A protein surface that mixes nonpolar side chains with charged ones, spread over helices, strands and loops, poses a problem of balance: a binder has to displace water from it without leaving polar groups buried and unpaired. The target here is a bacterial metalloregulatory transcription factor of the ArsR/SmtB family, and the binder is a 64-residue minibinder with three helices. All structures and binding outcomes described here are computed, not measured.

Target sequence: MDDKLLDELSLRAEIFKAMGHPSRLLILDTLAVGPRPVTDLANLVGDNMSTVSRHLSVLRTAGLIDSRRSANQIFYYLKVPCLPRFSACIQAEVKNRRKSRREDGSEPKCTQDCGLGGLSCQEP

Starting binder sequence: SYEQAATGRHWQILHEARGPASEIERRAARTFERYAEKMSPEELEFAREMFDIALENFRRARAQ

The two are predicted to dock like this:
């Protein structure tokens, strides 16, 4: 493999690695609609600020997002214009796979206590 | 407010609208200008920068 080709593929691979986390995907989907303050992103992810800041750092280092201070808040925004279309394409495949599972008629049956003291899920 | 300046309604137009790029840009600009008339100088500086970023992203995504 040519050194230049390896460098280009490595940069592309780092972008995919940065997207490879449910919390970071949620952040990216949210920012596709518009800029958000960091506190809003923390609430959406449902995690402490330290963890959310680490996710944001991963995304920023990959060049996918950036930040801007406005008054007493820091806002993040999406930098990659093609990302929403790519994300929508992948989402369509995810939804297709979920439809196939539901259309099989299979539903998980609870064979364990579902937290209902003394009641248990039974198969009919 | 700063949240109104940051909501990116003009961003949503650029993201979701269909049709010729020039028409979408004009719609987004009109929406931005309506909100800009009621912003403080500080809000306007922030909002204009965000709009410029959104517009640049839109143009790069639509470039052929």
């Amino acid at each position: 493999m040519d050194d230049k080709l390896l460098d280009e593929l490595s940069l592309r691979a780092e972008i995919f690695k940065a997207m490879g986390h449910p919390s970071r995907l949620l952040i990216l989907d949210t920012l596709a609609v518009g800029p958000r303050p960091v506190t809003d992103l923390a609430n959406l992810v449902g995690d402490n600020m330290s963890t959310v800041s680490r996710h944001l750092s991963v995304l920023r280092t990959a060049g996918l997002i950036d930040s801007r201070r406005s008054a007493n808040q820091i806002f993040y925004y999406l930098k990659v214009p093609c990302l929403p279309r790519f994300s929508a394409c992948i989402q369509a495949e995810v939804k297709n796979r979920r439809k196939s599972r539901r259309e099989d008629g299979s539903e998980p049956k609870c064979t364990q206590d579902c937290g209902l003291g003394g009641l248990s899920c039974q198969e009919p | 407010s700063y949240e109104q300046a940051a909501t990116g309604r003009h961003w949503q137009i650029l993201h979701e609208a269909r049709g010729p790029a020039s028409e979408i840009e004009r719609r987004a600009a009109r929406t931005f200008e309506r909100y800009a008339e009621k912003m403080s100088p500080e809000e306007l500086e922030f909002a204009r920068e965000m709009f410029d970023i959104a517009l640049e992203n839109f143009r790069r995504a639509r470039a052929q």

Each variant is built on the best design so far, called the reference, and judged against it. The first reference is the starting binder, which cannot be placed on the target with confidence.

## Variant 1: I53V

The predicted affinity conferred by I53V trails that of the reference. The substitution shortens a branched side chain in binder helix 3 by one carbon. Neither design has a reliable placement, so contacts cannot explain the decline, and Ile53 stays.

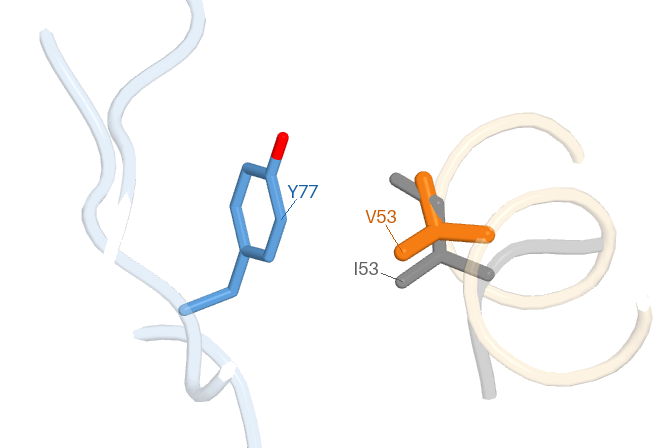
Binder substitution I53V with target Tyr77, showing the old side chain in gray, the new one in orange and the target in blue. Only one of the repeated predictions is pictured each time, with dashes for its possible hydrogen bonds; the text goes by what most predictions agree on, which may be fewer bonds.

## Variant 2: A6G, F46M

Two changes are made to the binder, A6G and F46M, and the computed outcome for binding is a decline. Glycine may loosen helix 1, while methionine removes an aromatic ring from helix 3. With the binding mode still uncertain, neither can be singled out. Both are dropped.

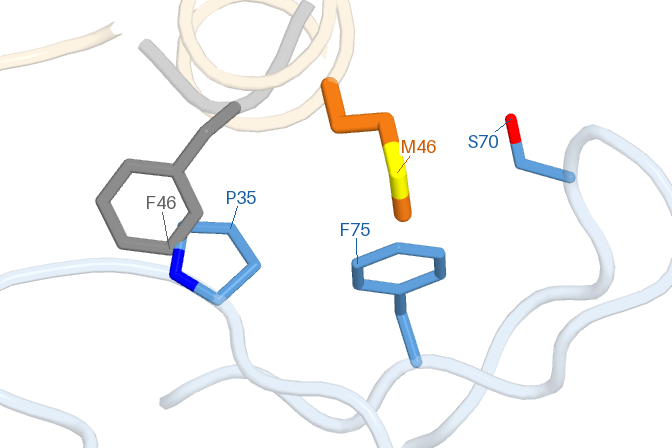
F46M with target Pro35, Ser70 and Phe75, the old binder laid onto the new pose.

## Variant 3: E49D, R60T, A61G

Carrying E49D, R60T and A61G, the binder is expected to attach less firmly. There are no dependable contacts to compare. All three substitutions give helix 3 residues of lower helical propensity, a possible cost to the fold. The reference is unchanged.

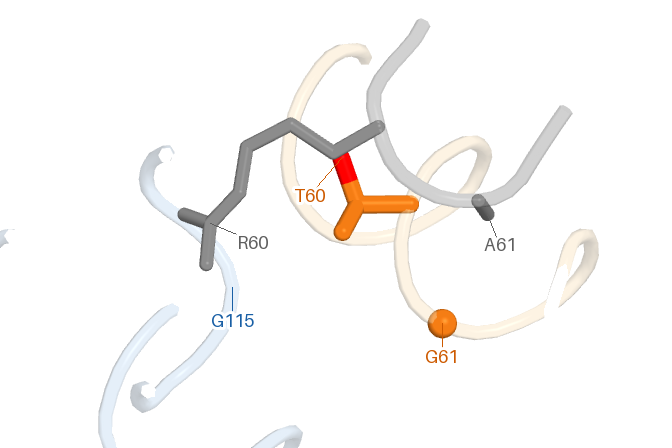
R60T and A61G with target Gly115, the old binder superposed on the new pose.

## Variant 4: Q12E, F46Y, E49K

If you make Q12E, F46Y and E49K in this binder, predicted binding goes down. Helix 1 gains a negative charge, and helix 3 gains a hydroxyl and a charge reversal. No credible interface emerges to explain the result, and the starting binder remains the reference.

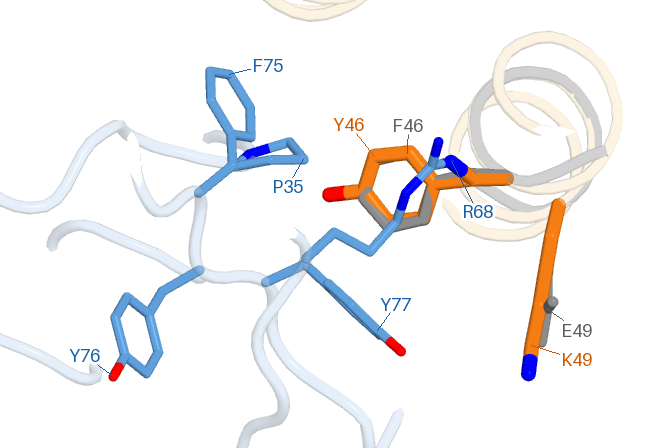
F46Y and E49K with target Pro35, Arg68, Phe75 and Tyr77, the old binder laid onto the new pose.

## Variant 5: G8D, E16Y, N57Q

The modelled affinity of the G8D, E16Y, N57Q variant rises above that of the reference. The binder now takes up a defined position. In helix 1, Asp8 lies against target Val33 and forms a salt bridge with target Arg36, while Tyr16 hydrogen-bonds to the backbone of target Ala32 and rests on target Pro84. In helix 3, Gln57 hydrogen-bonds to the backbone of target Leu78.

Directional contacts on two helices plausibly fix the binder's orientation, although the share of each substitution is unknown. All three are carried forward.

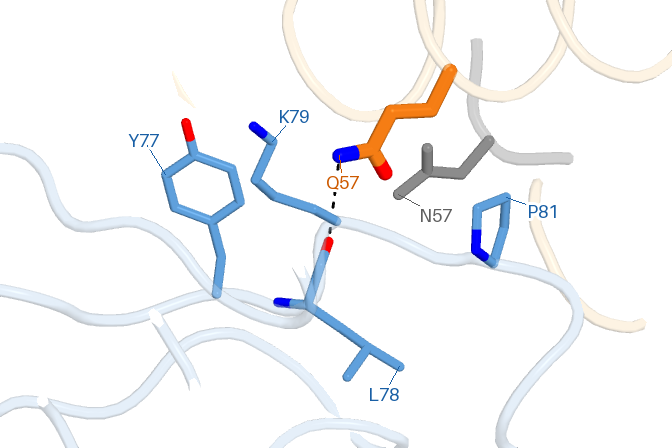
N57Q with target Tyr77, Leu78, Lys79 and Pro81.

## Variant 6: R27E

The predicted binding verdict for R27E is roughly steady. Neither arginine nor glutamate at this helix 2 position keeps a contact with the target, which probably explains why a full charge reversal matters so little. The reference keeps Arg27.

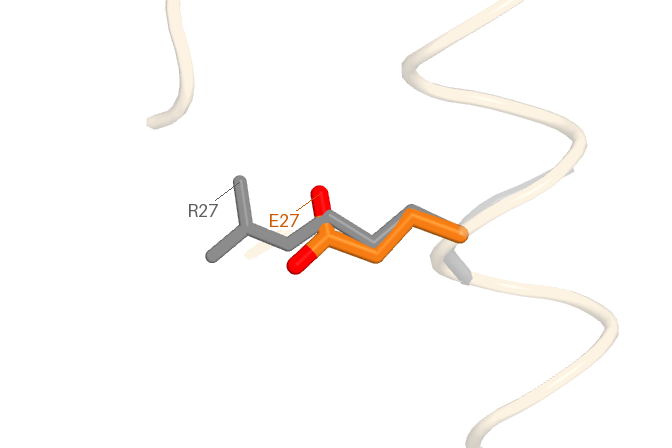
R27E, the old binder laid onto the new pose, with no target residue close enough to draw.

## Variant 7: Y16W

The computed affinity conferred by Y16W falls far behind that of the reference. Binder Tyr16 bonds to the backbone of target Ala32 and touches target Pro84; with tryptophan, the whole placement becomes uncertain. The indole is larger and lacks the hydroxyl, so aromatic character alone seems insufficient here. Tyr16 stays.

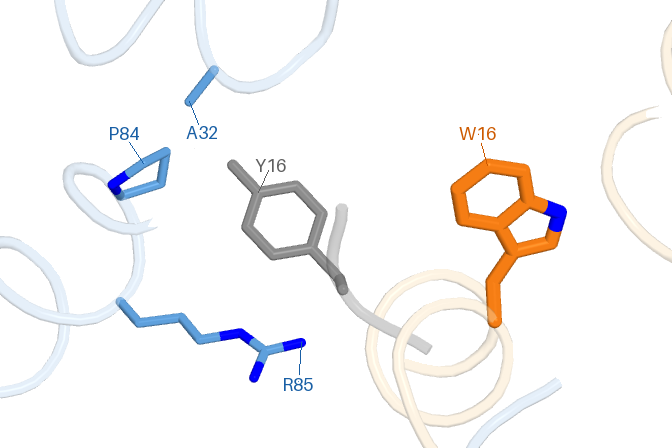
Y16W with target Ala32, Pro84 and Arg85, the variant laid onto the earlier pose.

## Variant 8: T7Q, Q12K, Y16E

Three changes are made to helix 1: T7Q, Q12K and Y16E. The predicted outcome is a decline in binding. In the reference, binder Thr7 sits against target Pro35, binder Gln12 grazes target Val33, and binder Tyr16 spans target Ala32 and Pro84. The variant has no dependable placement and is set aside. Returning position 16 to glutamate is a plausible cause, but the other substitutions may contribute.

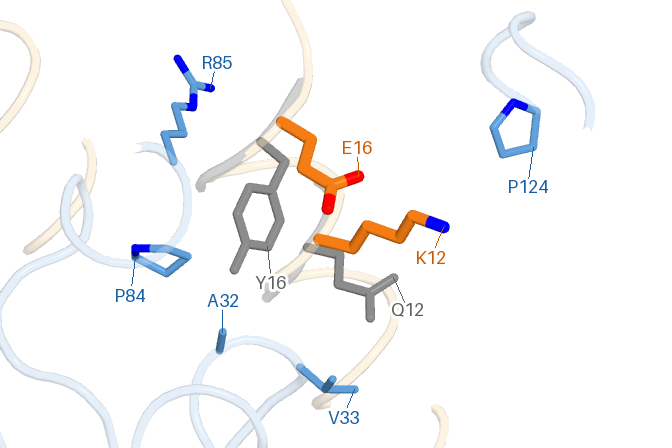
Y16E and Q12K with target Ala32, Val33, Pro84 and Arg85, the variant superposed on the earlier pose.

## Variant 9: F46H

Carrying F46H, the binder is predicted to attach more firmly. Phe46, in helix 3, lies against target Ser70 and Phe75. Histidine preserves both contacts and adds a hydrogen bond to Ser70, and binder Glu49 gains a bond to the same serine. A flat ring with polar nitrogens appears well suited to a spot bordered by a hydroxyl and an aromatic ring. This variant becomes the reference.

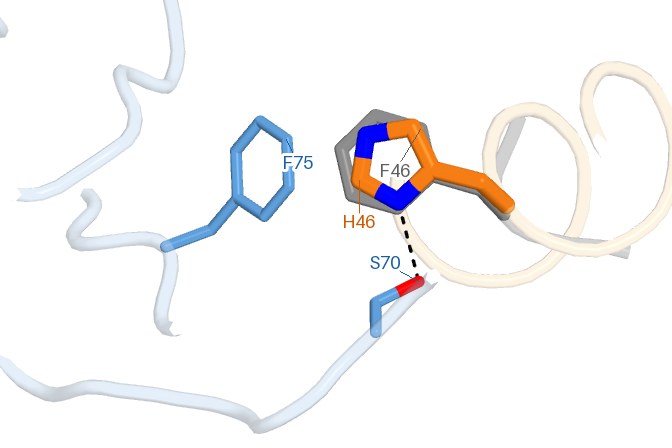
F46H with target Ser70 and Phe75.

## Variant 10: W11L, H15V

If you make W11L and H15V, modelled binding drops steeply. In helix 1 of the reference, Trp11 covers target Gly34, Pro35 and Tyr77, and His15 meets target Pro81. With the two smaller aliphatic residues, no trustworthy interface remains. Leucine probably cannot cover the same area as the indole, though its effect is not separated from that of valine. Neither is kept.

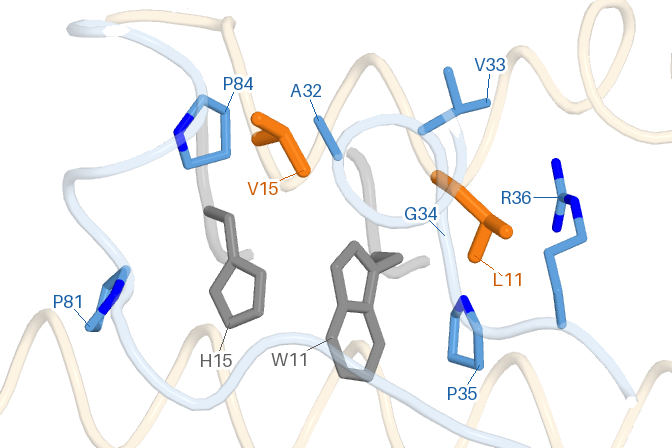
W11L and H15V with target residues including Gly34, Pro35 and Pro81.

## Variant 11: E49D, M50L, I53P

The predicted affinity of the E49D, M50L, I53P variant sinks far below that of the reference. Beforehand, binder Glu49 bonds to target Ser70, binder Met50 touches target Pro35, and binder Ile53 rests on target Arg68 and Tyr77. Afterward, the binder cannot be reliably positioned. Proline lacks a backbone amide hydrogen and may distort helix 3, making it the likeliest suspect. All three are discarded.

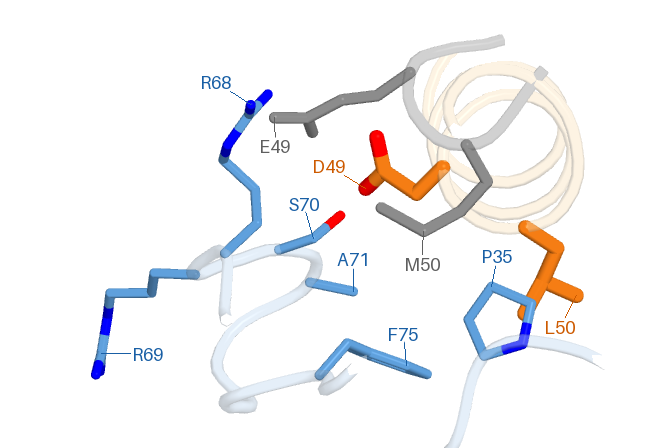
M50L and E49D with target Pro35, Arg68, Ser70 and Phe75, the variant laid onto the earlier pose.

## Variant 12: D8R, E49Q, I53V

For D8R, E49Q and I53V, the computed verdict is much worse binding. The binding mode is no longer defined. D8R puts a positive charge where the binder had a salt bridge with target Arg36, so repulsion is a reasonable inference. E49Q also alters a partner of target Ser70, and I53V trims the side chain against target Arg68 and Tyr77. The reference stands.

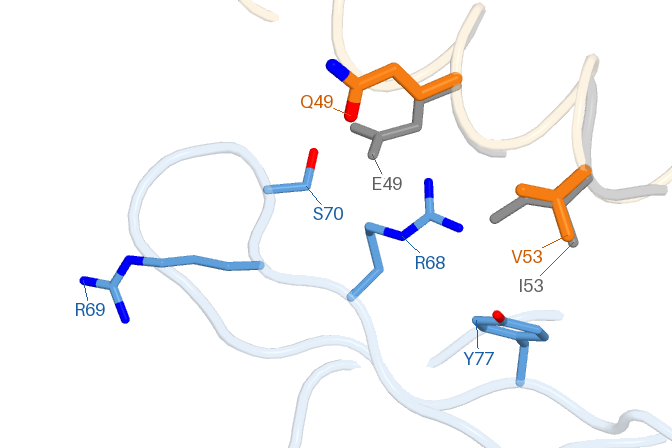
I53V and E49Q with target Arg68, Arg69, Ser70 and Tyr77, the variant superposed on the earlier pose.

## Variant 13: M50F

The predicted affinity conferred by M50F about equals that of the reference. Binder Met50 touches only target Pro35, whereas phenylalanine also reaches target Arg68, Phe75 and Tyr77. The contacts do not explain why this broader packing brings no clear benefit, and the variant is not adopted.

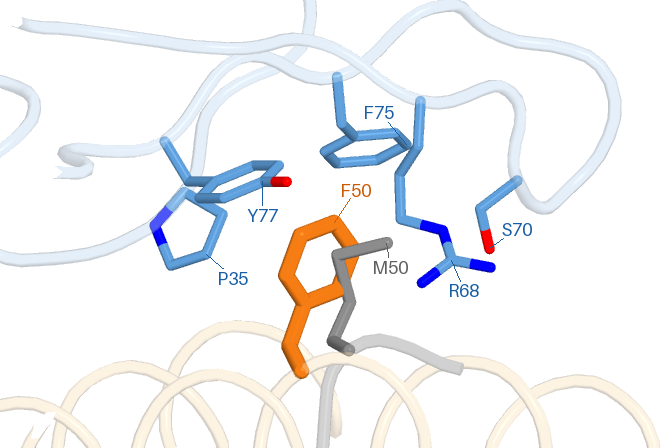
M50F with target Pro35, Arg68, Ser70, Phe75 and Tyr77.

## Variant 14: H15R, E49M, M50F

The binder receives H15R, E49M and M50F, and the modelled outcome for binding is an improvement. Binder position 15 leaves target Pro81, its longer arginine lying against target Leu78 and hydrogen-bonding to that residue's backbone. Binder Met49 gives up the glutamate's bond to target Ser70 and leans on target Arg68. Binder Phe50 keeps the contact with target Pro35 and adds Phe75 and Tyr77.

Since M50F alone is neutral, the gain probably involves one or both of the other substitutions, perhaps working with it. All three enter the reference.

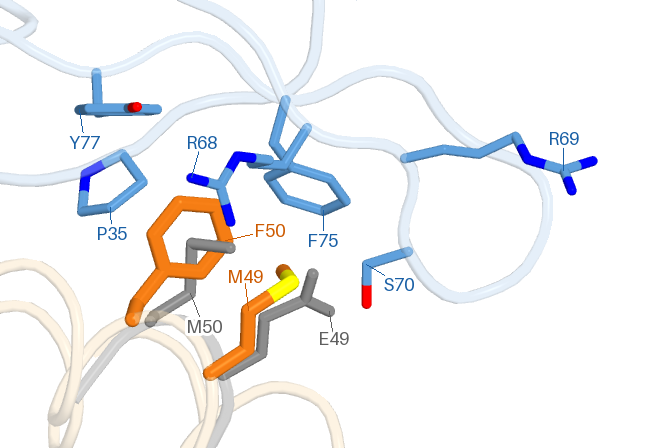
M50F and E49M with target Pro35, Arg68, Ser70, Phe75 and Tyr77.

## Variant 15: F32L

Carrying F32L, the binder is expected to hold the target less firmly. Neither side chain at this helix 2 position makes a lasting target contact, so the interface offers no explanation. The larger ring may support the binder's own fold. Phe32 is retained.

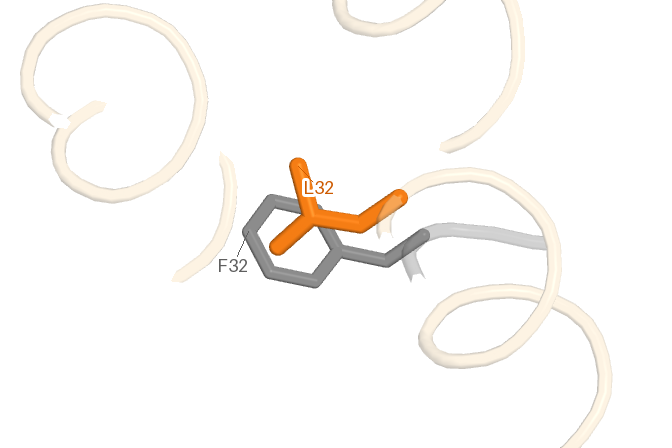
F32L, with no target residue near enough to draw.

## Variant 16: T7V, A54G

If you make T7V and A54G, predicted binding goes up. Binder position 7 touches target Pro35 before and after, and exchanging a hydroxyl for a methyl may suit that nonpolar ring. Position 54, in helix 3, has no persistent target contact in either form.

Elsewhere, binder Arg15 gains a hydrogen bond to the backbone of target Ala32 and loses its packing against target Leu78. Binder Tyr16 shifts from target Pro84 to Arg85, and binder Phe50 reaches target Arg68. The benefit may therefore come from a resettling of the interface. Both substitutions are kept, with neither credited alone.

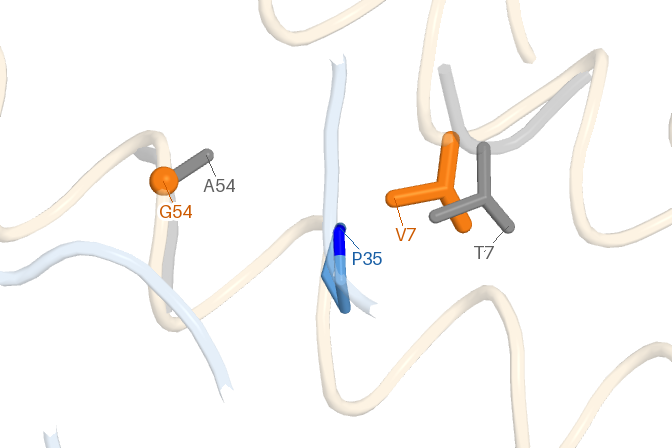
T7V and A54G with target Pro35.

## Variant 17: D8E, Y16Q, F50R

The computed affinity of the D8E, Y16Q, F50R variant sinks far below that of the reference. Its placement is uncertain. F50R replaces a ring nestled among target Pro35, Arg68, Phe75 and Tyr77 with a positive charge, which probably suits neither the rings nor the arginine. D8E lengthens the partner of target Arg36, and Y16Q removes the ring against target Arg85. Any could contribute, and none is kept.

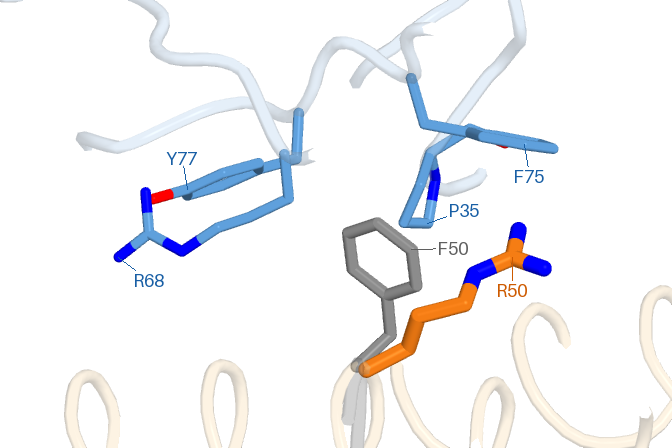
F50R with target Pro35, Arg68, Phe75 and Tyr77, the variant laid onto the earlier pose.

## Variant 18: H46T, M49Q, I53S

With H46T, M49Q and I53S, the predicted binding verdict is sharply worse. In the reference, these helix 3 positions meet the target at Ser70 and Phe75, at Arg68, and at Tyr77, respectively. The variant has no convincing docked position. Smaller or more polar side chains probably remove too much packing surface, and the set is rejected.

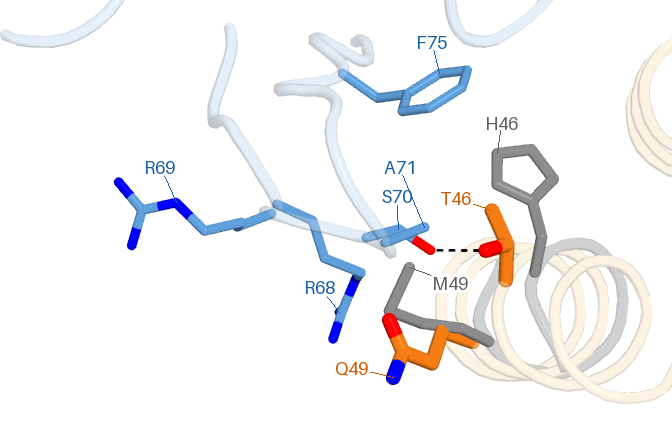
H46T and M49Q with target Arg68, Arg69, Ser70, Ala71 and Phe75.

## Variant 19: H10V

The modelled affinity conferred by H10V exceeds that of the reference. Neither residue at this helix 1 position stays in contact with the target. Binder Arg15 regains its packing against target Leu78, while binder Tyr16 loses contact with target Arg85. An indirect adjustment of helix 1 is possible, but the contacts do not establish the cause. Val10 is kept.

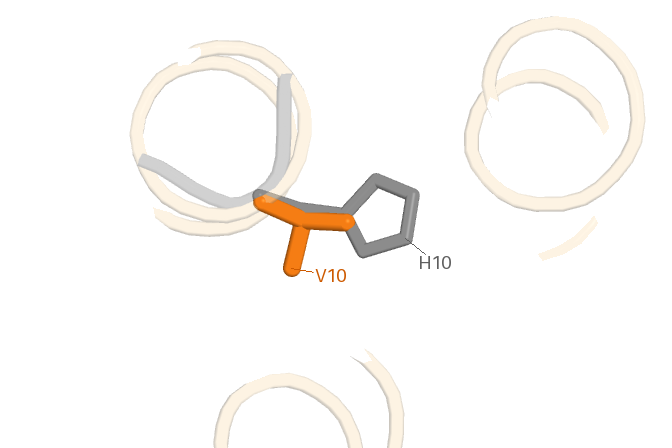
H10V, with no target residue close enough to show.

## The resulting design

Variant 19 is the best design overall, with a confidently modelled interface and far better predicted binding than the start. It carries T7V, G8D, H10V, H15R, E16Y, F46H, E49M, M50F, A54G and N57Q.

Final binder sequence: SYEQAAVDRVWQILRYARGPASEIERRAARTFERYAEKMSPEELEHARMFFDIGLEQFRRARAQ

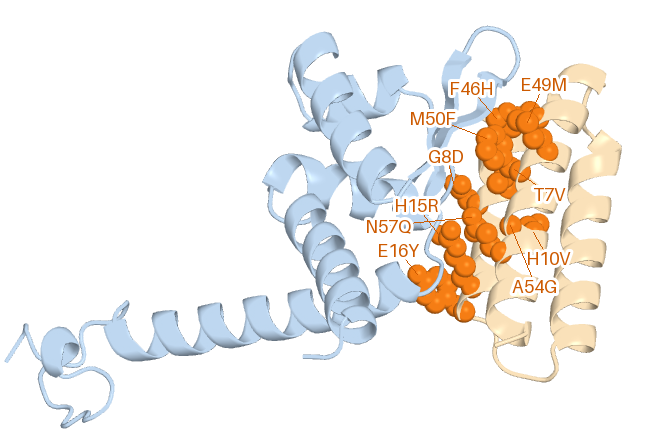
The whole final complex, with the target pale blue, the binder pale orange and the side chains that differ from the start as orange spheres.

## What the target wants

The predictions favor a nonpolar center built from binder helices 1 and 3. Val7, Trp11 and Phe50 gather around target Pro35, and Trp11, Phe50 and Ile53 cover target Tyr77. Binder Met49 and Phe50 lie against target Arg68. Broad rings at positions 11 and 50 and aliphatic side chains at 7, 49 and 53 fit this arrangement, although methionine does about as well at 50 when compared directly.

Around that center, they favor matched polar groups: aspartate at binder position 8 for target Arg36, histidine at 46 for target Ser70 and Phe75, and arginine at 15 and glutamine at 57 for the backbone of target Leu78. Tyrosine is preferred at 16, where it rests on target Pro84 in the final complex. Binder Gln4 also touches target Arg36, and the backbone of binder Arg15 bonds to target Arg85. Among these preferences, His46 and Tyr16 have the support of single substitutions, while the rest are inferred from grouped changes.

The predictions argue against tryptophan at 16 and against leucine at 32, even though the latter lies outside the interface. With less certainty about individual causes, they also disfavor positive charge at 8 or 50, a smaller side chain at 11 or 53, and proline within helix 3.